Mutations in a minibinder directed at a bacterial globin

The surface covered by the binder combined helices rich in aromatic residues and methionine with neighbouring loops and the C-terminal tail. It belonged to a globin from Actinomycetota, possibly one domain of a longer protein. The binder had 83 residues in three helices and met this surface mainly through helices 2 and 3 and its own short tail.

Target sequence: MKQPSENQESAPGSLHELVGNQWFVDLVERFYQGIESDPLLRPMYPEDLTDSKKWLTLFLQQYWGGQHKYQELRGHPQLRMRHMPFEISSAESIAWMKHMTFAVKQGELPLEIEENVLEYFAKTAEHMINKNETGLIL

Starting binder: PSEELFQALADFRDEFEDAIENGRAGDQMELAEELRAMFEELDELREEAEEEGDEEFLELLEEVDDVMQYYAYNLIMMFFGLQ

The two are predicted to dock like this:
């Protein structure tokens, strides 16, 4: 169960073992191409997407069974904002999922595996909506 | 009365840091659900403190709210790739 990250490429049986590091780099590049052309989402992102791509790539590589470079380089998140500078509603979540779905579908995964990856993103995106009737952030 | 909420927040912090360190965080959805439940409890406590006029407790709840919003912001930024 524990991932031995220091000397291994991938957790056995993981998506990362199947596709390798570059697949995630390419996925993230395709994803951000969609973000760059989306007038709803683009304003939420920094003008320079270099760090955004780096961190998302490292996170996804680690999440799907790769080496633990995200946690090694990132450490504890260092965020100072106490309020989101924007609201994420169903509209933003749906738009985000549209771009991620396109990026994943271009990745030529076996169908069952592709469905599992998309299910993760879809379910998680729904949980990250912070527009609600109580003012709750998330 | 606030001790229970503080303990829940401390437990959440440990889970959050573990999820980041171990990359097992399909837990992002679970962490979001836990944080949402904590926000609901905070709202209930805030209403009670307002009805009782307990200004000191209200100030404490605002501090807890700030910490909880810090974690909510982190989860959203990590998932949506907004960093």
């Amino acid at each position: 169960m524990k991932q031995p990250s220091e000397n291994q490429e991938s957790a056995p049986g993981s998506l990362h073992e199947l596709v390798g590091n570059q697949w995630f780099v390419d996925l993230v590049e395709r994803f951000y191409q969609g973000i760059e052309s989306d007038p709803l989402l683009r304003p939420m992102y920094p003008e320079d997407l270099t760090d955004s791509k780096k961190w998302l790539t490292l996170f996804l590589q680690q999440y799907w069974g790769g080496q633990h470079k995200y946690q090694e380089l990132r450490g504890h998140p260092q965020l100072r904002m106490r309020h989101m500078p924007f609201e994420i509603s169903s509209a933003e979540s749906i738009a985000w999922m549209k771009h991620m779905t396109f990026a994943v579908k271009q990745g030529e995964l076996p169908l069952e595996i592709e469905e599992n990856v998309l299910e993760y993103f879809a379910k998680t995106a729904e949980h990250m909506i912070n527009k609600n009737e109580t003012g709750l952030i998330l | 009365p606030s001790e229970e909420l503080f303990q829940a927040l401390a437990d959440f912090r440990d889970e959050f840091e573990d999820a980041i360190e171990n990359g097992r965080a399909g837990d992002q959805m679970e962490l979001a659900e836990e944080l949402r439940a904590m926000f609901e409890e905070l709202d209930e406590l805030r209403e009670e403190a307002e009805e009782e006029g307990d200004e000191e407790f209200l100030e404490l709840l605002e501090e807890v709210d700030d910490v909880m919003q810090y974690y909510a912001y982190n989860l959203i930024m990590m998932f949506f790739g907004l960093q």

Nothing here was measured: the structures and all effects on binding were a prediction model's estimates, presumably reasonable ones. At each step a script mutated the template, meaning the best design so far, and the variant was compared with it. Mutations always refer to the binder.

Step 1. With G26R, L35E and L82Y, the variant scored below the template. In helix 2, G26 had made a backbone hydrogen bond to target Y63 and L35 had touched target L138, while L82 in the tail had lain against target M44 and Y45. None of the replacements kept a steady contact, and the binder shifted. Trading compact or nonpolar residues for charged or bulkier ones probably spoiled the fit.

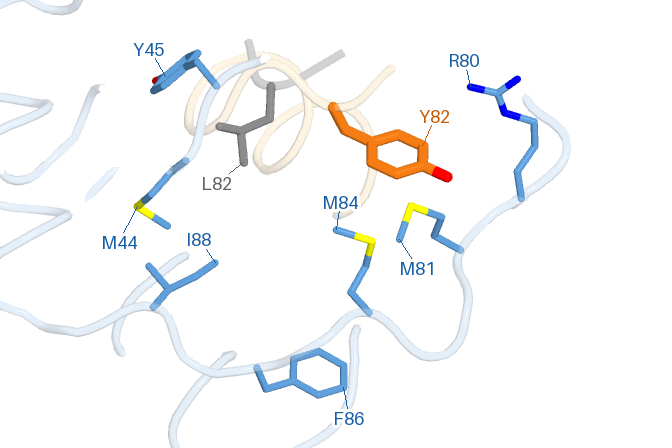
L82Y near target M44, Y45 and F86, with the old side chain gray, the new one orange and target residues blue. These views use one predicted model apiece and draw its polar contacts as dashes; the discussion ignores those that don't recur across predictions.

Step 2. E21D, N74M and M77I together were predicted to be strongly deleterious. In the template, the backbone of E21 in helix 1 had bonded to target Q71; in helix 3, N74 had met target P77 and L79, and M77 had also reached that leucine. The variant could not be placed reliably on the target, so the lost contact responsible, if any, was unknown.

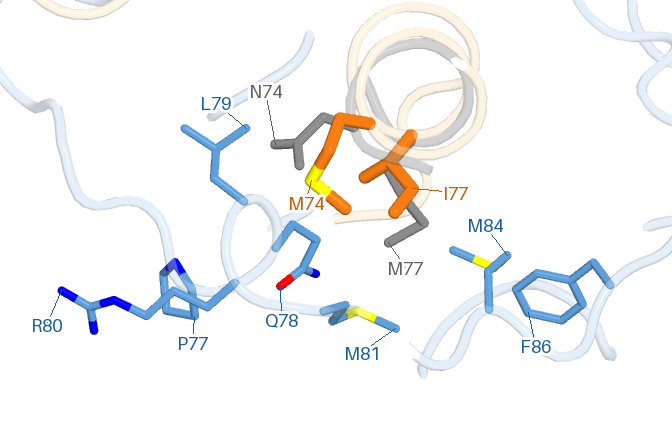
N74M and M77I beside target P77, L79 and M81.

Step 3. The pair Q28L and L82R proved far inferior by the score, and no dependable complex emerged. Q28 in helix 2 had rested against target F59 and hydrogen-bonded to target Y120, a bond that leucine could not supply. Arginine put a charge where leucine had met target M44 and Y45, which may have been the greater cost.

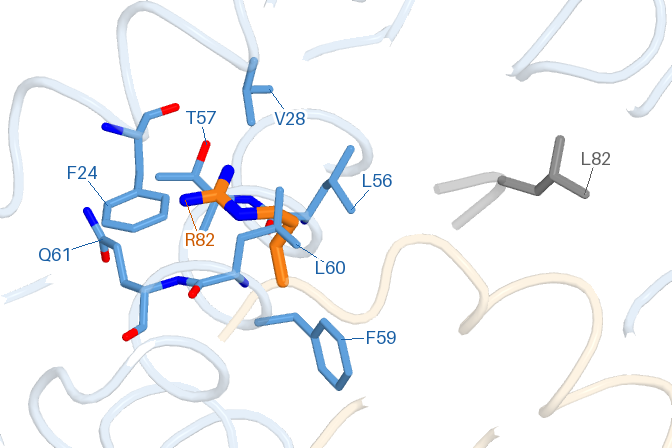
L82R, overlaid on the template's pose, with target L56, F59 and L60.

Step 4. A variant carrying E17T and L75R scored below the template. T17 in helix 1 lost the glutamate's contact with target H76, and R75 in helix 3 only grazed target M128, where leucine had fitted snugly. A charged group was presumably a poor partner for methionine. New contacts from binder M77 and M78 did not make up for the losses.

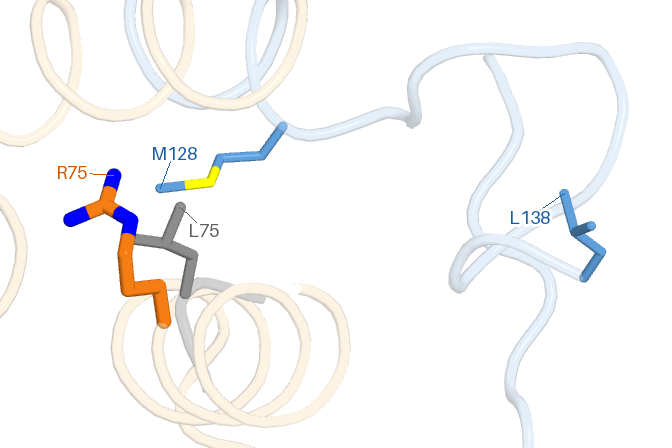
L75R beside target M128 and L138.

Step 5. R24Q with E33L scored far below the template, leaving the binder's position uncertain. R24, in the loop before helix 2, had only brushed target Y63, whereas E33 in that helix had hydrogen-bonded to target H127. Leucine could not make that bond, though this alone hardly explained so large a drop.

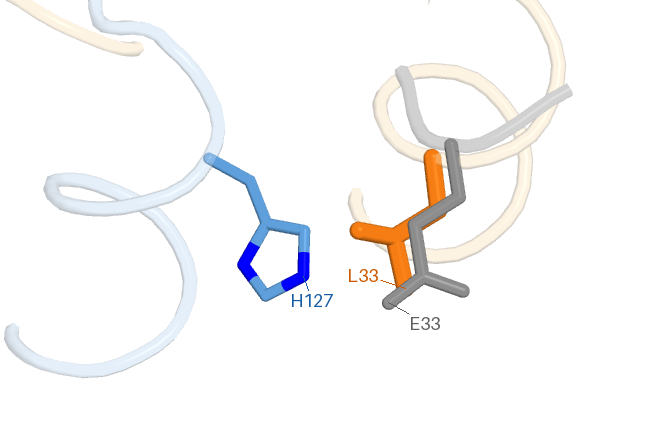
E33L, overlaid on the template's pose, with target H127.

Step 6. A72L and L75H, both in helix 3, were predicted to be highly deleterious, and the model found no convincing arrangement. A72 had sat against target I137 and L138, and L75 against target M128. The more polar histidine may have suited the methionine poorly, as arginine seemed to, but its effect could not be separated from that of A72L.

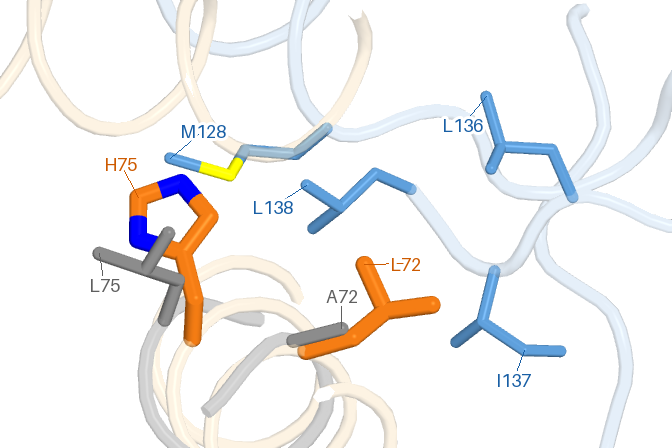
A72L and L75H, overlaid on the template's pose, with target M128, I137 and L138.

Step 7. Combining A72V with L82M gave a design much inferior by the score, with no trustworthy placement. Both mutations kept nonpolar side chains, one facing the target's tail and the other target M44 and Y45. Shape may have mattered, since valine branches close to the backbone and favors helices less than alanine, but the old contacts gave no clear explanation.

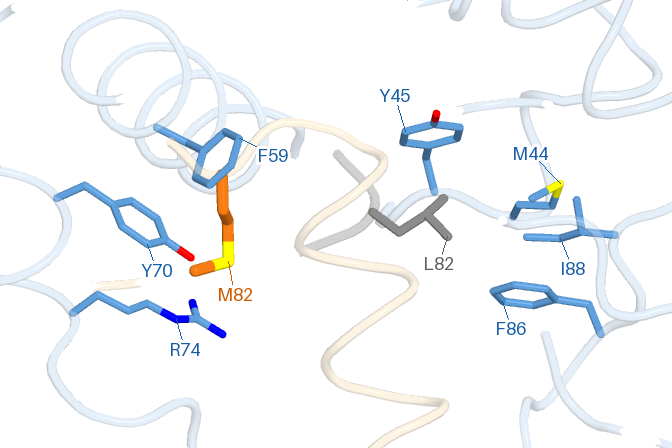
L82M, overlaid on the template's pose, with target M44, Y45 and F86.

Step 8. F39W and Q69L put the variant far below the template in score, and its docking was unresolved. F39 in helix 2 and Q69 in helix 3 had both touched target I137, and Q69 had also met target R82. A larger ring may have crowded the isoleucine, or leucine may have been ill matched to the arginine.

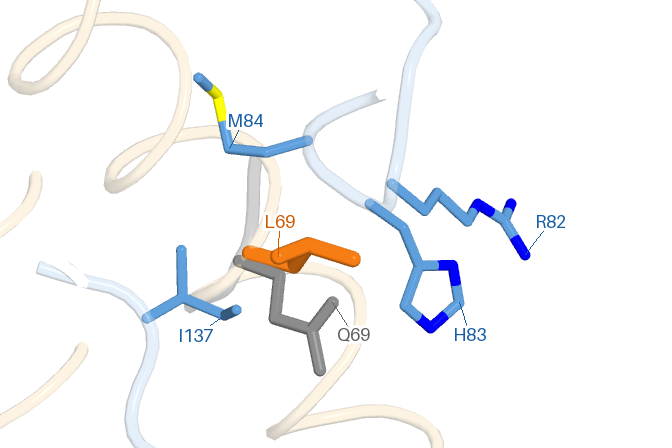
Q69L, overlaid on the template's pose, with target R82, M84 and I137.

Step 9. The substitutions G23A and F80A were predicted to be severely deleterious; no credible complex remained. G23, in the loop before helix 2, had been only marginally in contact. F80, at the end of helix 3, had nestled among target I88, W96 and M128, with backbone hydrogen bonds to target Y45 and W96. Removing its ring probably left a cavity, although losing glycine's flexibility could also have contributed.

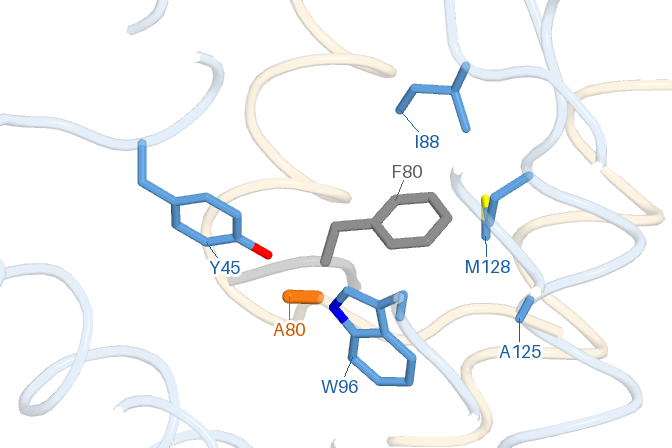
F80A, overlaid on the template's pose, with target I88, W96 and M128.

Step 10. With F39Y and I76D, the design scored far below the template and had no well-defined position. I76 in helix 3 had been surrounded by target M84, I88, M128, N130 and L138. Burying a carboxylate in such mostly nonpolar surroundings is costly, and seemed a likelier cause than the hydroxyl added near target I137.

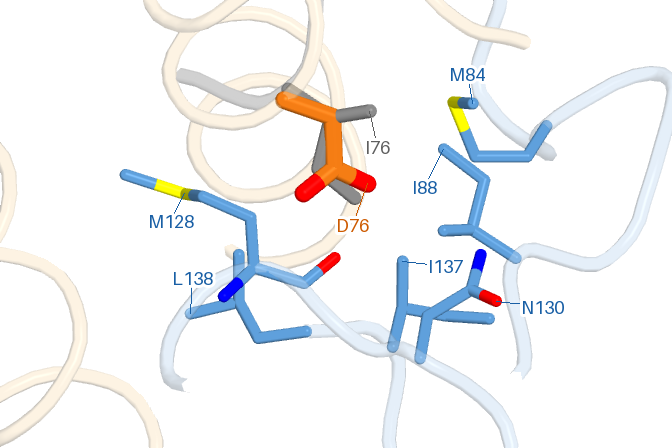
I76D, overlaid on the template's pose, with target M84, I88, M128 and L138.

Step 11. F39E, F79N and Q83L made the binder greatly inferior by the score, and the model could not settle on a complex. F79 in helix 3 had filled a pocket formed by target W96, Y120, F121, T124, A125 and M128, which a small amide would probably fill poorly. F39E also brought charge next to target I137, and Q83L removed the terminal side chain's means of hydrogen bonding to target R74.

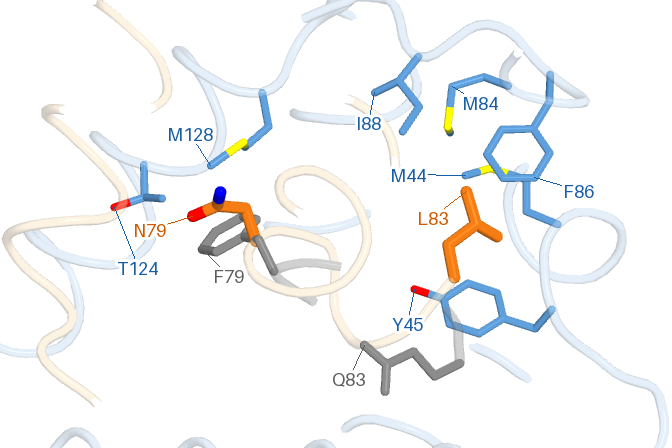
F79N and Q83L, overlaid on the template's pose, with target M44, Y45, T124 and M128.

Step 12. Together, E33V, D43E and L75F were predicted to be very deleterious, with no reliable binding geometry. D43 in helix 2 had made no lasting contact. Valine could not keep the hydrogen bond from E33 to target H127, and phenylalanine, although nonpolar, may have been the wrong shape to replace leucine against target M128.

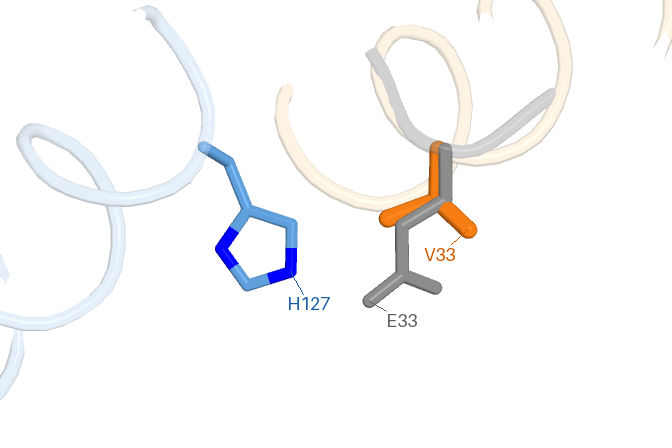
E33V, overlaid on the template's pose, with target H127.

Step 13. With E17N and A72F, the variant scored above the template. N17 gave up the contact with target H76. Where alanine had touched target I137 and L138, F72 reached target M128 and N130 while keeping L138, and binder R36 and Q69 gained hydrogen bonds to the backbone of target I129 and L138, respectively. The ring probably filled spare room beside the target's tail, although it was never tested alone. Both mutations entered the template.

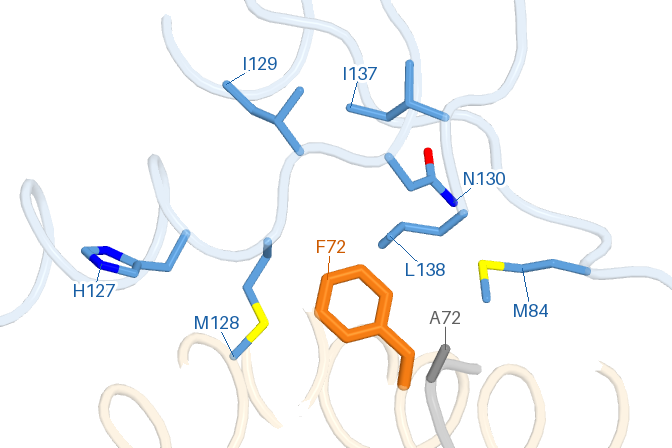
A72F among target M84, M128, N130 and L138.

Step 14. F79Q and L82M yielded a variant far inferior by the score to the new template, and its placement was doubtful. Glutamine put a polar amide in place of the ring that had met target W96, Y120 and F121, probably a poor exchange. Methionine replaced a leucine that now touched target F86 as well as M44 and Y45.

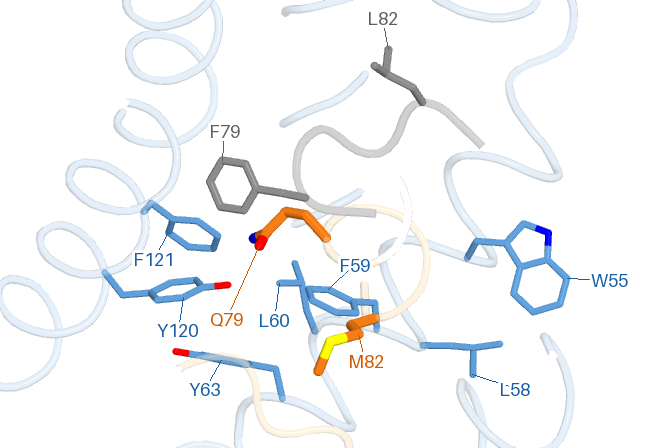
F79Q and L82M, overlaid on the template's pose, with target F59, Y63, Y120 and F121.

Step 15. The set F39L, F79H and L82N was predicted to be strongly deleterious and gave no dependable complex. Histidine kept a ring for the pocket by target W96, but a smaller and more polar one. Asparagine removed leucine's nonpolar bulk from beside target M44, Y45 and F86, and F39L reduced the side chain facing target L138. Any of these could have loosened the fit.

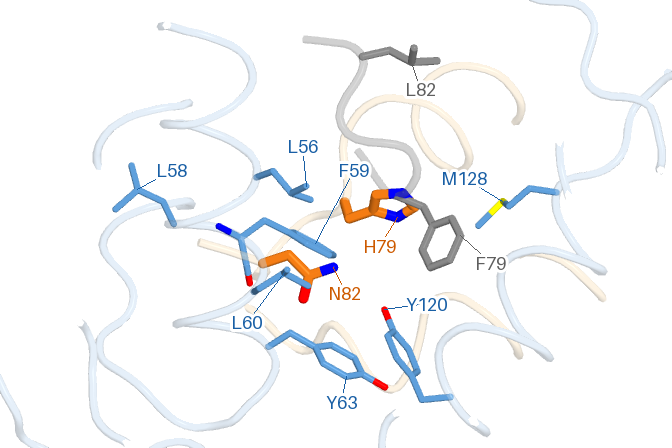
F79H and L82N, overlaid on the template's pose, with target F59, Y120 and M128.

Step 16. A25L, Q28A and D43T, all in helix 2, produced a design far superior by the score. A25 had merely skimmed target Y63 and Y120, but L25 settled against target F59, Q62 and Y70. A28 no longer reached target F59, and T43, like the aspartate, made no steady contact. Binder M29 moved from target K123 and H127 to F59 and Y63, the backbone of binder G23 bonded to target Q62, and binder E33 lost its hydrogen bond to target H127. Better nonpolar cover of the aromatic patch probably drove the gain, perhaps helped by room freed at position 28. All three mutations were carried forward.

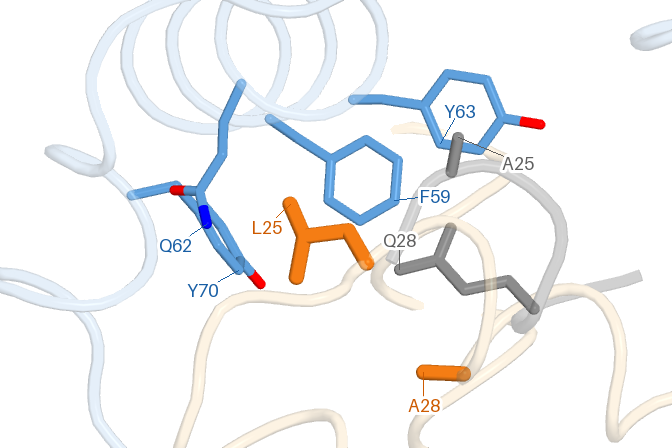
A25L and Q28A with target F59, Q62, Y63 and Y70, the old binder laid onto the new pose.

Step 17. F72Y with G81M scored far below the template, and no firm arrangement was found. Tyrosine added a hydroxyl to a ring enclosed by target M84, M128, N130 and L138. G81, just beyond helix 3, had hydrogen-bonded through its backbone to target Y32, and a long side chain there may have lacked room or prevented the required turn.

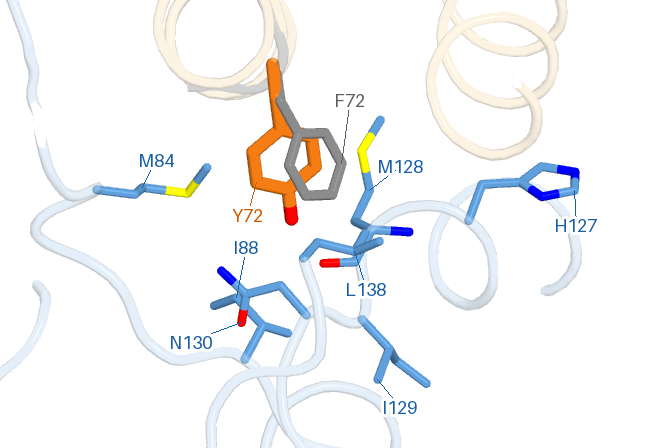
F72Y, overlaid on the template's pose, with target M84, M128, N130 and L138.

Step 18. L25N, N74W and F79V were jointly predicted to be deleterious. N25 stayed near target F59 and Q62 and bonded to the backbone of F59, but binder M29 left target F59 and Y63. W74 met target R74, P77 and M81, where asparagine had been peripheral. V79 kept target T124 and M128 but no longer reached the pocket's aromatic residues. The lost nonpolar contacts apparently outweighed the additions, and the template was retained.

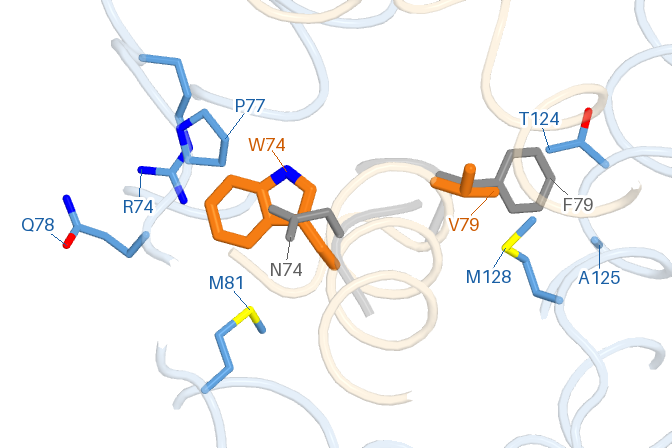
F79V and N74W with target R74, P77, M81, T124 and M128.

The best design was that of step 16. It carried E17N, A25L, Q28A, D43T and A72F, scored far above the starting binder and had a confidently predicted interface.

Final binder: PSEELFQALADFRDEFNDAIENGRLGDAMELAEELRAMFEELTELREEAEEEGDEEFLELLEEVDDVMQYYFYNLIMMFFGLQ

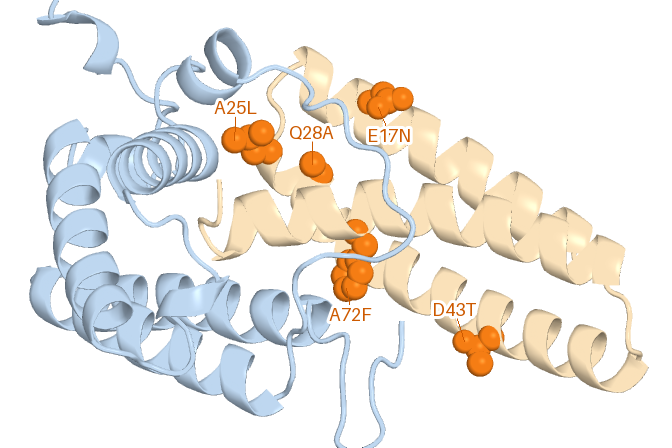
The final complex, with the target pale blue, the binder pale orange and side chains that differ from the start as orange spheres.

Since mutations always came in groups, the preferences at single positions remained inferences. The predictions favored a nonpolar core on binder helix 3: F79 and F80 reaching target W96 and M128, L75 and I76 against M128, and F72 beside target M84 and L138. They also favored leucine at binder position 25, with M29 and a small residue at 28, over the patch around target F59, and a tail with G81 bonded to target Y32 and L82 against target M44, Y45 and F86. Polar groups served at the rim, where binder R36 and Q69 bonded to the target's backbone, E62 and D66 formed salt bridges with target R82, and Q83 bonded to target Y70 and R74.

The predictions argued against charge or added polarity at binder positions 75, 76, 79 and 82, and against shrinking F79 or F80. Hydrophobicity alone seemed insufficient, because variants with leucine or valine at 72, phenylalanine at 75 or methionine at 82 all scored far lower. They favored side chains matched in shape to each nonpolar site, with hydrogen bonds and charges around the edge.